# Fitting a minibinder to a cupin surface

The binder covers a patch of strands and loops on a cupin type-2 domain-containing protein from unclassified Chitinophagaceae. The patch mixes nonpolar side chains with polar groups and exposed backbone, and the binder is a helical miniprotein of 87 residues.

Target sequence: MRSSIIFLIIFTLCTISCKHKDNSIKDKSPAVKELPDTSFWNKAVSKFDTSNYVIQLKHMQEFYDVPGEFGYIGEGKDYGFSSLSFILTNTQPNGGPPLHVHKSEEAHILHEGSILYTMGDKTFTATGPYIVRIPAGVPHTFLNTGDKELHLTAAFPTNVISYTELGRNPLVKDTSVYKKKHKHNSQHN

Starting binder sequence: MLDPLEFYNVVREKLRDVDDPDEVLEILAEHLKANKGEGLEQKIDLVHALAAQYAAGNPTGDDEEDAELEAYLDEAVEELAEEVRED

Folding the sequences together gives this model.
């Protein structure tokens, strides 16, 4: 009579080392008194050859917003899209963009992490994996409430991203981040 | 005077049950004129957004009529914005 054969042995152990070294780029405070209109959104790194189907992030325009919100802007008109644009972020813990609005709707896609949103008169937390819908013309912002850098993807149904900055992120509690000067690593095209 | 987020939220609530586009324009004009000053260009952009949200929320089922409403409101808001900038 056989009763059990389970020998799956596997144990162990691999809990190796979770010492993560935080090599995140420290926030780069913009020129403090006012953020640029949309001028850095229009600064292309180089003319893209639209015969290429792969758009590498290193060839996209970079951006940085105080506190700790940086990444890559892909206005689709610069990359051979007729009706799509994207933003891909490296949002640091306690990082997020200014309060702002777009004329088009926007989708946020997050695989891992937690983000606190303000969207019109609502404030809520979303934990990945998710898609968040941002209706056209609704003022919004967010904050990474986790302890790890997150990578948010934004998608727009237009090849030009409209953007109106409305003011400071109201979710940022330590407003001294807006007054500090920080050492930066500048990244250039 | 309201900051841009407060301005948006207050005006959006005032528009919630309005079904006449000309009343929409009256409410937008009243609140924009009452909130001139710092952040005026941001508030003008939000008035455009509120007008567009109204048009999108009141579809007629006919794409041309929907586009005509959107264009009517957008043109009227641009005229309002020019008036408010000059004052």
């Amino acid at each position: 009579m056989r009763s059990s054969i389970i020998f799956l042995i596997i144990f162990t152990l691999c809990t190796i080392s979770c010492k993560h070294k935080d090599n995140s780029i420290k926030d780069k405070s913009p020129a403090v008194k006012e953020l640029p209109d949309t001028s850095f959104w229009n600064k292309a790194v180089s003319k893209f050859d639209t015969s290429n189907y792969v758009i590498q992030l290193k060839h996209m325009q970079e951006f940085y917003d105080v506190p700790g919100e940086f990444g890559y802007i892909g206005e689709g008109k610069d990359y051979g899209f007729s009706s799509l644009s994207f933003i891909l972020t490296n949002t640091q813990p306690n990082g997020g963009p200014p309060l702002h609005v777009h004329k088009s709707e926007e989708a946020h896609i997050l695989h891992e992490g937690s983000i606190l949103y303000t969207m019109g008169d609502k404030t809520f937390t979303a934990t990945g994996p998710y898609i968040v819908r941002i209706p056209a013309g609704v003022p919004h912002t967010f904050l990474n409430t986790g302890d790890k850098e997150l990578h948010l993807t934004a998608a727009f149904p237009t090849n030009v991203i409209s953007y109106t900055e409305l003011g400071r992120n109201p979710l940022v509690k330590d407003t001294s981040v807006y007054k500090k000067k920080h050492k930066h690593n500048s990244q250039h095209n | 005077m309201l900051d841009p987020l407060e301005f948006y939220n207050v005006v959006r609530e005032k528009l919630r049950d309005v079904d006449d586009p000309d009343e929409v324009l009256e409410i937008l004009a009243e609140h924009l004129k009452a909130n001139k000053g710092e952040g005026l260009e941001q508030k003008i952009d939000l008035v455009h957004a509120l007008a567009a949200q109204y048009a999108a929320g009141n579809p007629t089922g006919d794409d041309e009529e929907d586009a005509e409403l959107e264009a009517y409101l957008d043109e009227a808001v641009e005229e309002l914005a020019e008036e408010v900038r000059e004052d």

On the target, Leu99, Val101 and the stretch from Thr164 to Leu166 lie in strands, while His102, Lys103 and the stretch from Ala136 to Pro139 lie in loops. The starting binder meets the target with helices 1 and 3.

Nothing here has been assayed: all structures and effects on binding are a model's predictions. Each step adds mutations to the baseline, the best design so far, and is compared with it.

## The target's loops and the ends of the patch

What does P4L+Q53R do to the starting design? The modelled interaction gets stronger, and both mutations enter the baseline. Gln53, on binder helix 3, hydrogen-bonds to the backbone of target Ala136 and Gly137, whereas the longer Arg53 lies against Gly137 and Val138. On helix 1, Pro4 rests on target Leu166, while Leu4 only grazes Glu165 and Leu166.

The binder also sits differently, with its His48 and Ala52 against target Lys103 and its Asp74 forming a salt bridge to that lysine. The gain may come from this whole arrangement, and neither mutation can take the credit alone.

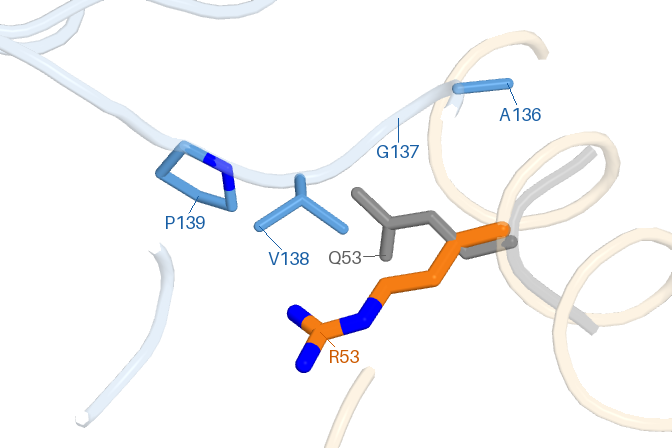
Q53R beside target Ala136 to Pro139, with the old binder laid onto the new pose, the old side chain gray, the new one orange and the target residues blue. In every panel, a dashed line is a polar contact in that particular model; only those that persist from model to model count as bonds in the text.

How does L4W+R53S fare? This variant is predicted to bind far more weakly. In the baseline, binder Leu4 brushes target Glu165 and Leu166, and Arg53 lies along the loop at Gly137 and Val138. The variant has no reliable placement, so its contacts are unknown. Serine may be too short to cover the loop, or tryptophan too bulky for the edge of the interface.

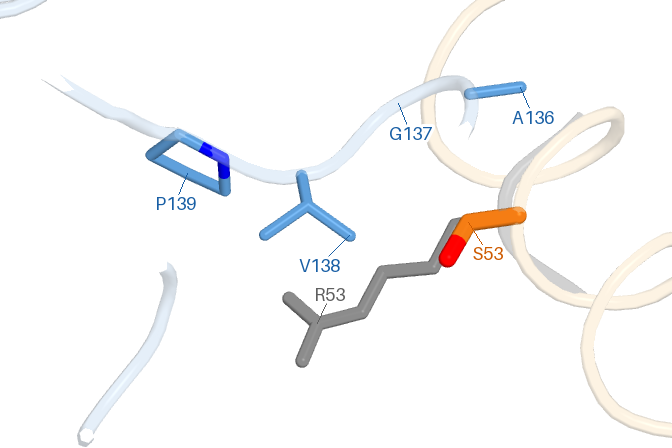
R53S overlaid on the earlier pose, near target Ala136 to Pro139.

What follows from L5W+N58T? The modelled interaction gets weaker, so the baseline stands. Leu5, on binder helix 1, sits against target Leu99 and Leu166. Tryptophan keeps those partners and also reaches Pro139 as the pose shifts. Binder loop position 58 has no lasting contact in either form. The added contact does not explain the loss, though fitting the large ring may disturb packing elsewhere.

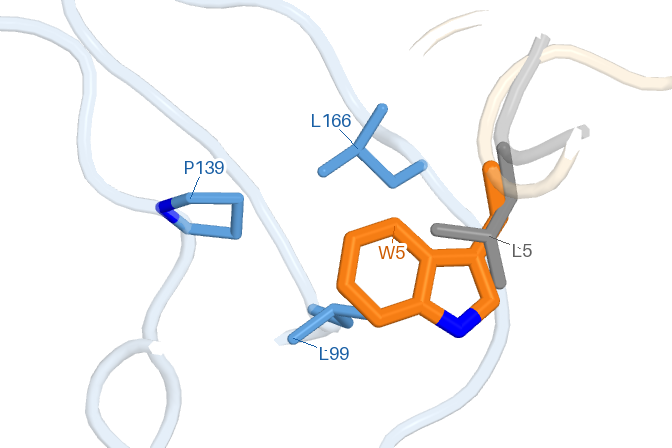
L5W with target Leu99, Pro139 and Leu166.

## Around target Lys103 and Thr164

Which way does D19Y+A52V move the prediction? Toward much weaker binding. Ala52, on binder helix 3, nestles against target Lys103, but Val52 meets Ala136 instead. The binder shifts, and its Asp74 loses the salt bridge to Lys103. Since binder loop position 19 makes no steady contact before or after, a reasonable inference is that the branched valine pushes the binder out of a close fit.

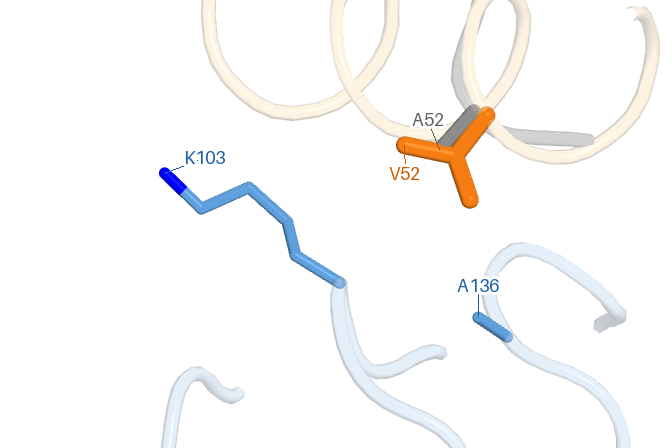
A52V with target Lys103 and Ala136, the old binder superposed on the new pose.

What is the effect of D22S+D74N? Predicted binding is far weaker. On binder helix 4, the salt bridge from Asp74 to target Lys103 becomes a hydrogen bond from Asn74, and the pose moves. Position 22, on helix 2, has no regular target partner either way. Asparagine keeps roughly the shape of aspartate without its charge, which suggests that charge matters here, although D22S could also contribute.

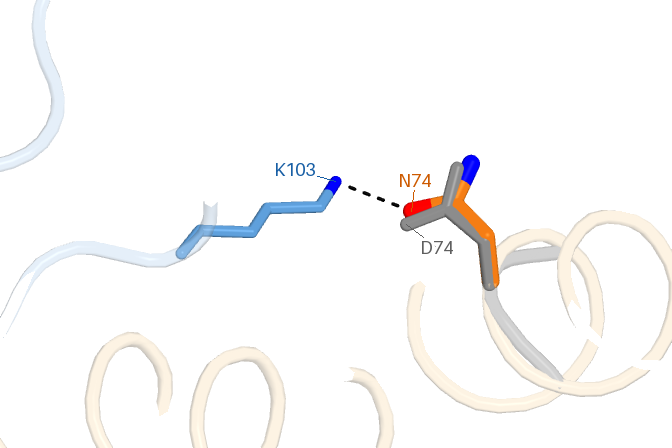
D74N and target Lys103, with the old binder placed on the new pose.

How does the design respond to D17F+Q42R? The modelled interaction becomes much weaker. Binder Gln42, on helix 3, lightly touches target Thr164, while Asp17 sits in a loop without a steady partner. The model cannot place the variant with confidence. A long, charged arginine might fit poorly beside the strand, but such sparse contacts leave the cause open.

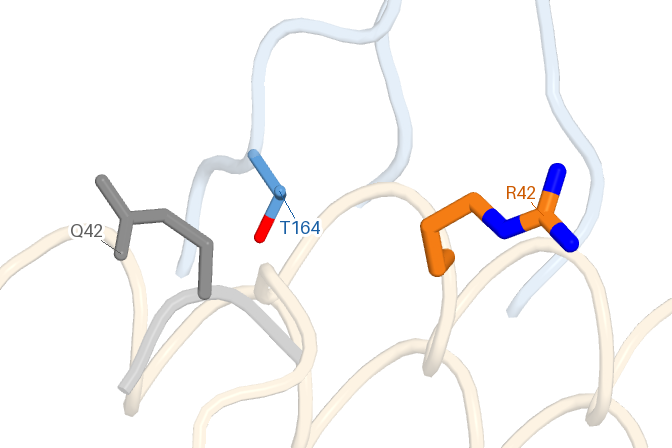
Q42R near target Thr164, with the variant set on the earlier pose.

Where does D17G+H48E leave the design? Predicted binding is about the same, and neither mutation is kept. His48, on binder helix 3, leans on target Lys103, whereas Glu48 only skims it in a shifted pose. Binder position 17 still has no stable contact. An acid near a lysine could form a salt bridge, but none appears here, so opposite charges alone do not guarantee one.

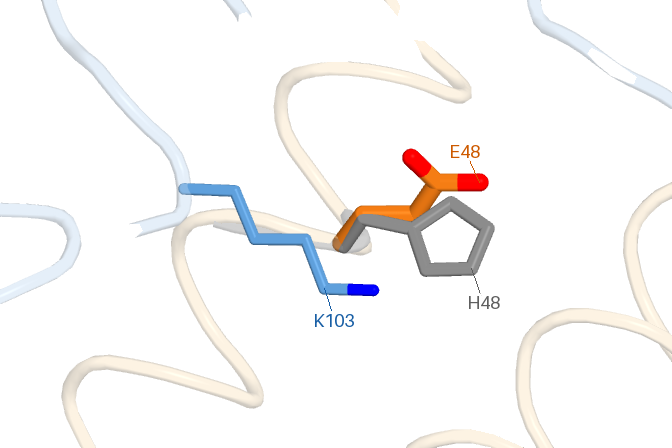
H48E beside target Lys103, with the old binder overlaid on the new pose.

## The middle of binder helix 3

What happens with D22Y+A49I? The binder is predicted to bind much more weakly. Its Ala49 presses a single methyl group against target Val101, while its Asp22 has no consistent contact. No dependable pose emerges for the variant. Alanine lets a helix approach a surface closely, and the larger, branched isoleucine plausibly prevents that approach.

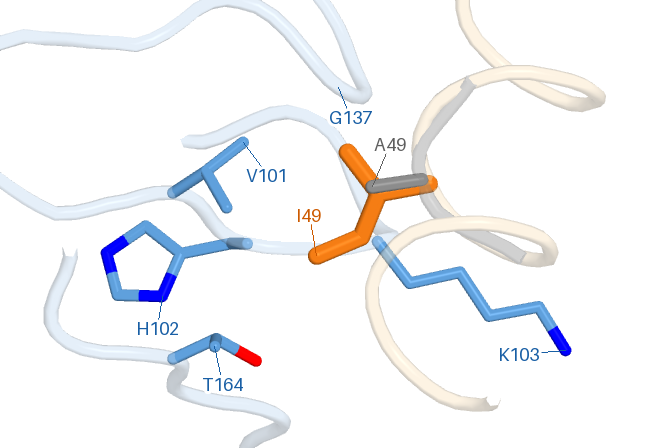
A49I on the earlier pose, among target Val101, His102, Lys103, Gly137 and Thr164.

How does L46W+E68Y compare with the baseline? Its modelled interaction is far weaker. Binder Leu46 fits against target Thr164 and Leu166, and Glu68, on helix 4, has no steady partner. With the mutations, the binder's position becomes uncertain. Tryptophan is hydrophobic too, but its broad, rigid ring may not fit where leucine does.

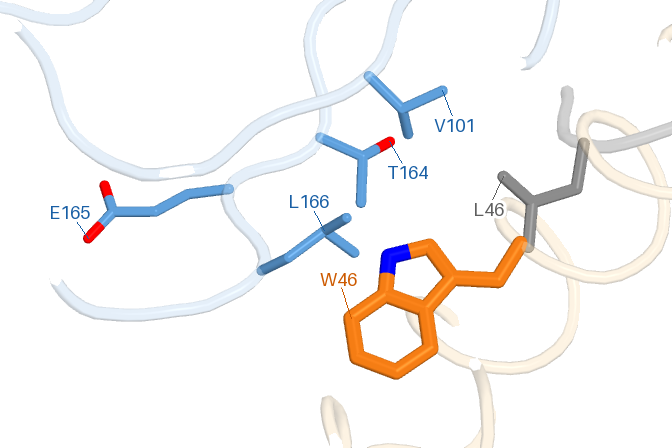
L46W with target Val101, Thr164, Glu165 and Leu166.

What comes of V11T+H48D? The design is predicted to bind more tightly, and it becomes the baseline, carrying P4L and Q53R along. Binder Asp48 keeps the packing that histidine has against target Lys103 and adds a salt bridge, with some movement of the pose. Position 11, on helix 1, has no lasting target contact as valine or threonine.

The salt bridge is the likeliest explanation, although no variant separates it from V11T. Glutamate at position 48 carries the same charge without making the bridge, so the shorter aspartate appears to position its carboxylate better.

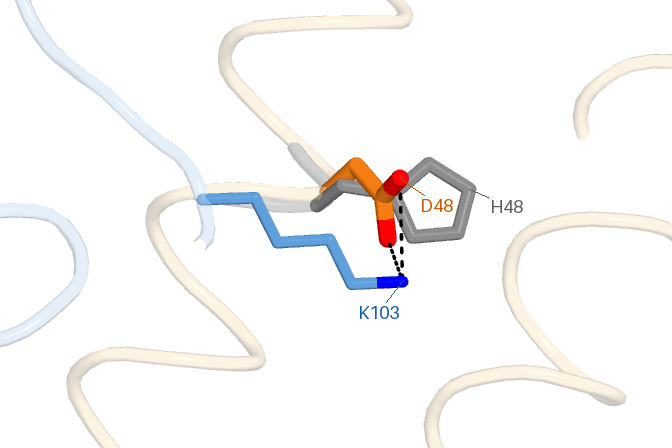
H48D next to target Lys103.

## The strand surface around target Leu166

What does L5R+E38D change? The modelled interaction gets much weaker. Binder Leu5 makes nonpolar contact with target Leu99 and Leu166, while loop residue Glu38 has no regular partner. The variant finds no trustworthy pose. Placing a charged arginine against leucines is probably more disruptive than shortening an acid in a loop.

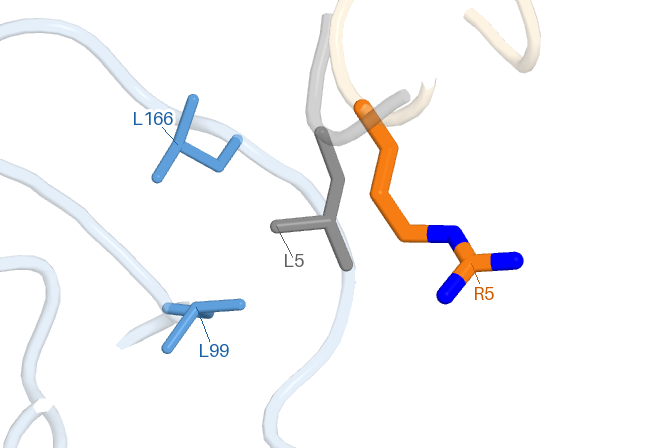
L5R superposed on the earlier pose, with target Leu99 and Leu166.

How does Q42N+L46M turn out? Binding is expected to be far weaker. In the baseline, binder Gln42 just reaches target Thr164, and Leu46 rests on Thr164 and Leu166. The new contacts cannot be read because the placement is uncertain. Both mutations preserve chemical class, so shape may be the issue: flexible methionine, like bulky tryptophan, may not reproduce leucine's fit. The shorter Asn42 could matter as well.

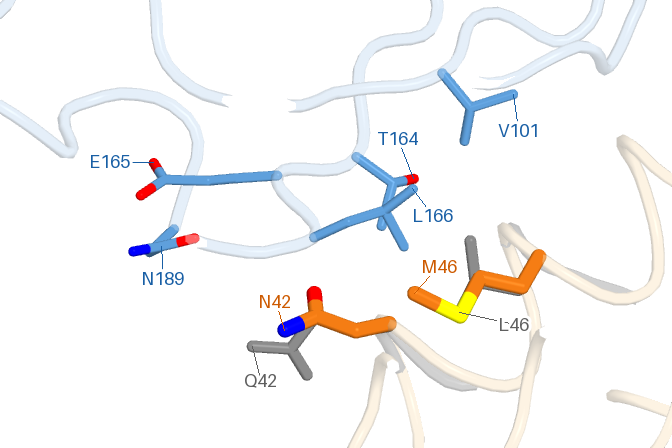
Q42N+L46M laid onto the earlier pose, near target residues including Val101, Thr164 and Leu166.

## Across the face of the binder's helices

What is the result of L4M+R53L? The computed interaction weakens greatly. Binder Leu4 has only glancing contact with target Thr164 to Leu166, while Arg53 covers Gly137 and Val138. The model settles on no convincing pose for the variant. Both serine and leucine at position 53 accompany large losses, suggesting that arginine's reach or polar tip suits this loop. Each comes with a change at position 4, however, so the cause is not isolated.

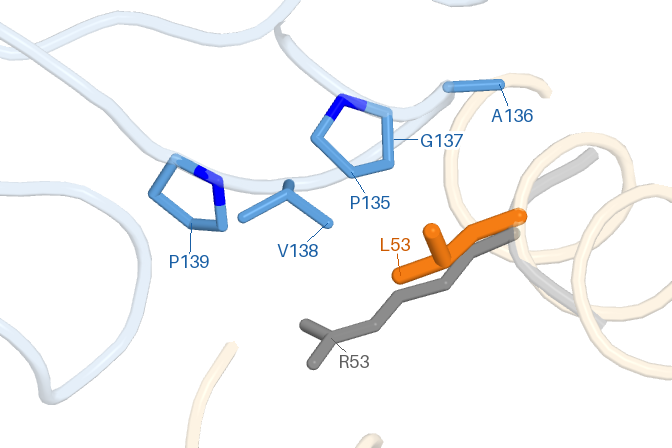
R53L on the earlier pose, alongside target Pro135 to Pro139.

Where does L5V+A49T lead? To much weaker predicted binding. The baseline sets binder Leu5 against target Leu99 and Leu166, and Ala49 against Val101, but the variant cannot be placed reliably. Valine may fall short of the leucines, while threonine may crowd Val101. Both new residues also branch close to the backbone, which tends to make helices less stable.

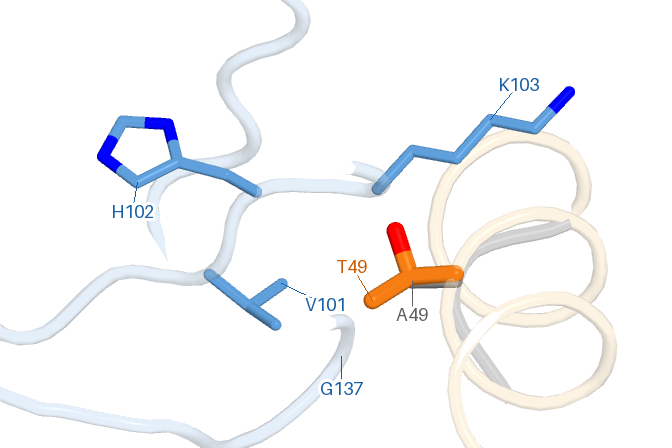
A49T overlaid on the earlier pose, with target Val101, His102, Lys103 and Gly137.

What does the model make of D45E+D48E? It predicts a far weaker interaction. Binder Asp45 grazes target Thr164, and Asp48 holds a salt bridge to Lys103. Each mutation adds one methylene group without altering the charge, yet the variant has no well-defined pose. This fits a preference for aspartate at position 48. Since the earlier Glu48 variant roughly matches its own baseline, D45E may well share in a loss this large.

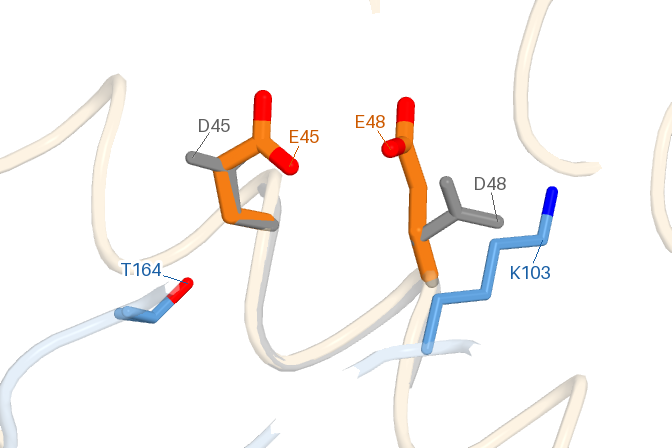
D45E+D48E set on the earlier pose, with target Lys103 and Thr164.

How does L4R+A49W affect the design? The modelled interaction is much weaker. Binder Leu4 skims the target strand from Thr164 to Leu166, and Ala49 sits on Val101. Their replacements yield no reliable complex. Isoleucine, threonine and tryptophan at position 49 all accompany large losses, which points to limited room, although each arrives with another mutation.

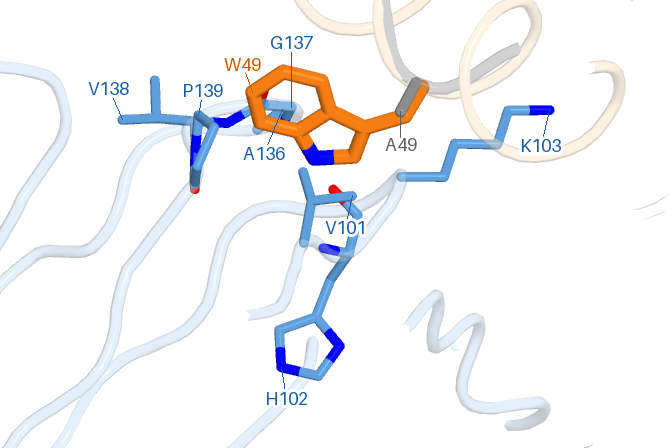
A49W placed on the earlier pose, amid target Val101 to Lys103 and Ala136 to Pro139.

What does A52Y+D74Y bring? The variant is predicted to bind far more weakly, and the baseline is retained. Both original binder residues engage target Lys103, Ala52 by packing and Asp74 through a salt bridge. With the tyrosines, the placement is unresolved. Added bulk at position 52 and lost charge at position 74 are both plausible causes, in keeping with the Val52 and Asn74 variants.

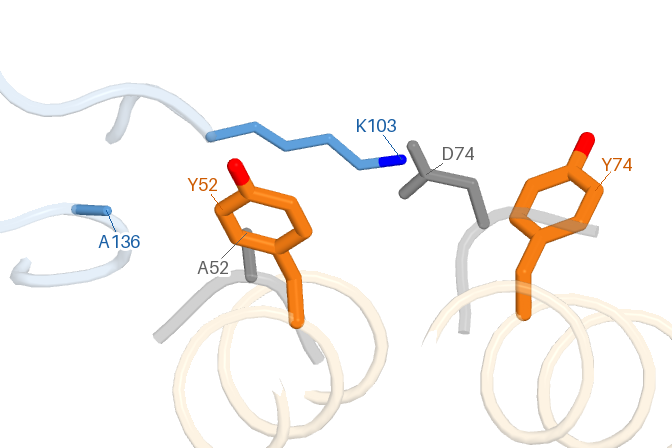
A52Y+D74Y with target Lys103 and Ala136.

## The whole interface

The best design overall carries P4L+V11T+H48D+Q53R. It is predicted to bind far more tightly than the starting design, and its interface is modelled with confidence.

Final binder sequence: MLDLLEFYNVTREKLRDVDDPDEVLEILAEHLKANKGEGLEQKIDLVDALAARYAAGNPTGDDEEDAELEAYLDEAVEELAEEVRED

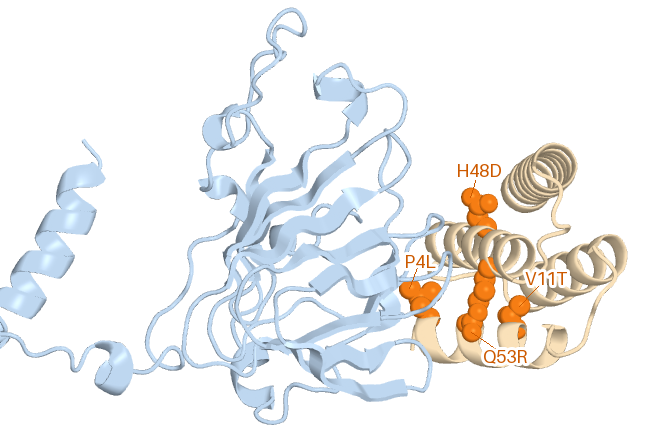
The final complex, with the target pale blue, the binder pale orange and the side chains that differ from the start as orange spheres.

Around target Lys103, the predictions favor aspartates at binder positions 48 and 74 to form salt bridges, with a small alanine at 52. On the strands, they favor medium-sized nonpolar side chains: binder Leu5 against target Leu99 and Leu166, and binder Leu46 against Thr164 and Leu166. Opposite target Val101, the preferred residue is the compact Ala49. Along the target loop, binder Arg53 covers Gly137 and Val138, while binder Tyr8, which no step varies, hydrogen-bonds to the Gly137 backbone and rests on Pro139.

Because the mutations come in pairs, these preferences remain inferences. The predictions argue against enlarging binder positions 49 or 52, removing the charge at 74, lengthening the acids at 45 and 48 together, or replacing Arg53 with a shorter neutral residue. They also favor keeping leucine at 5 and 46, where even variants with other nonpolar side chains are predicted to bind more weakly.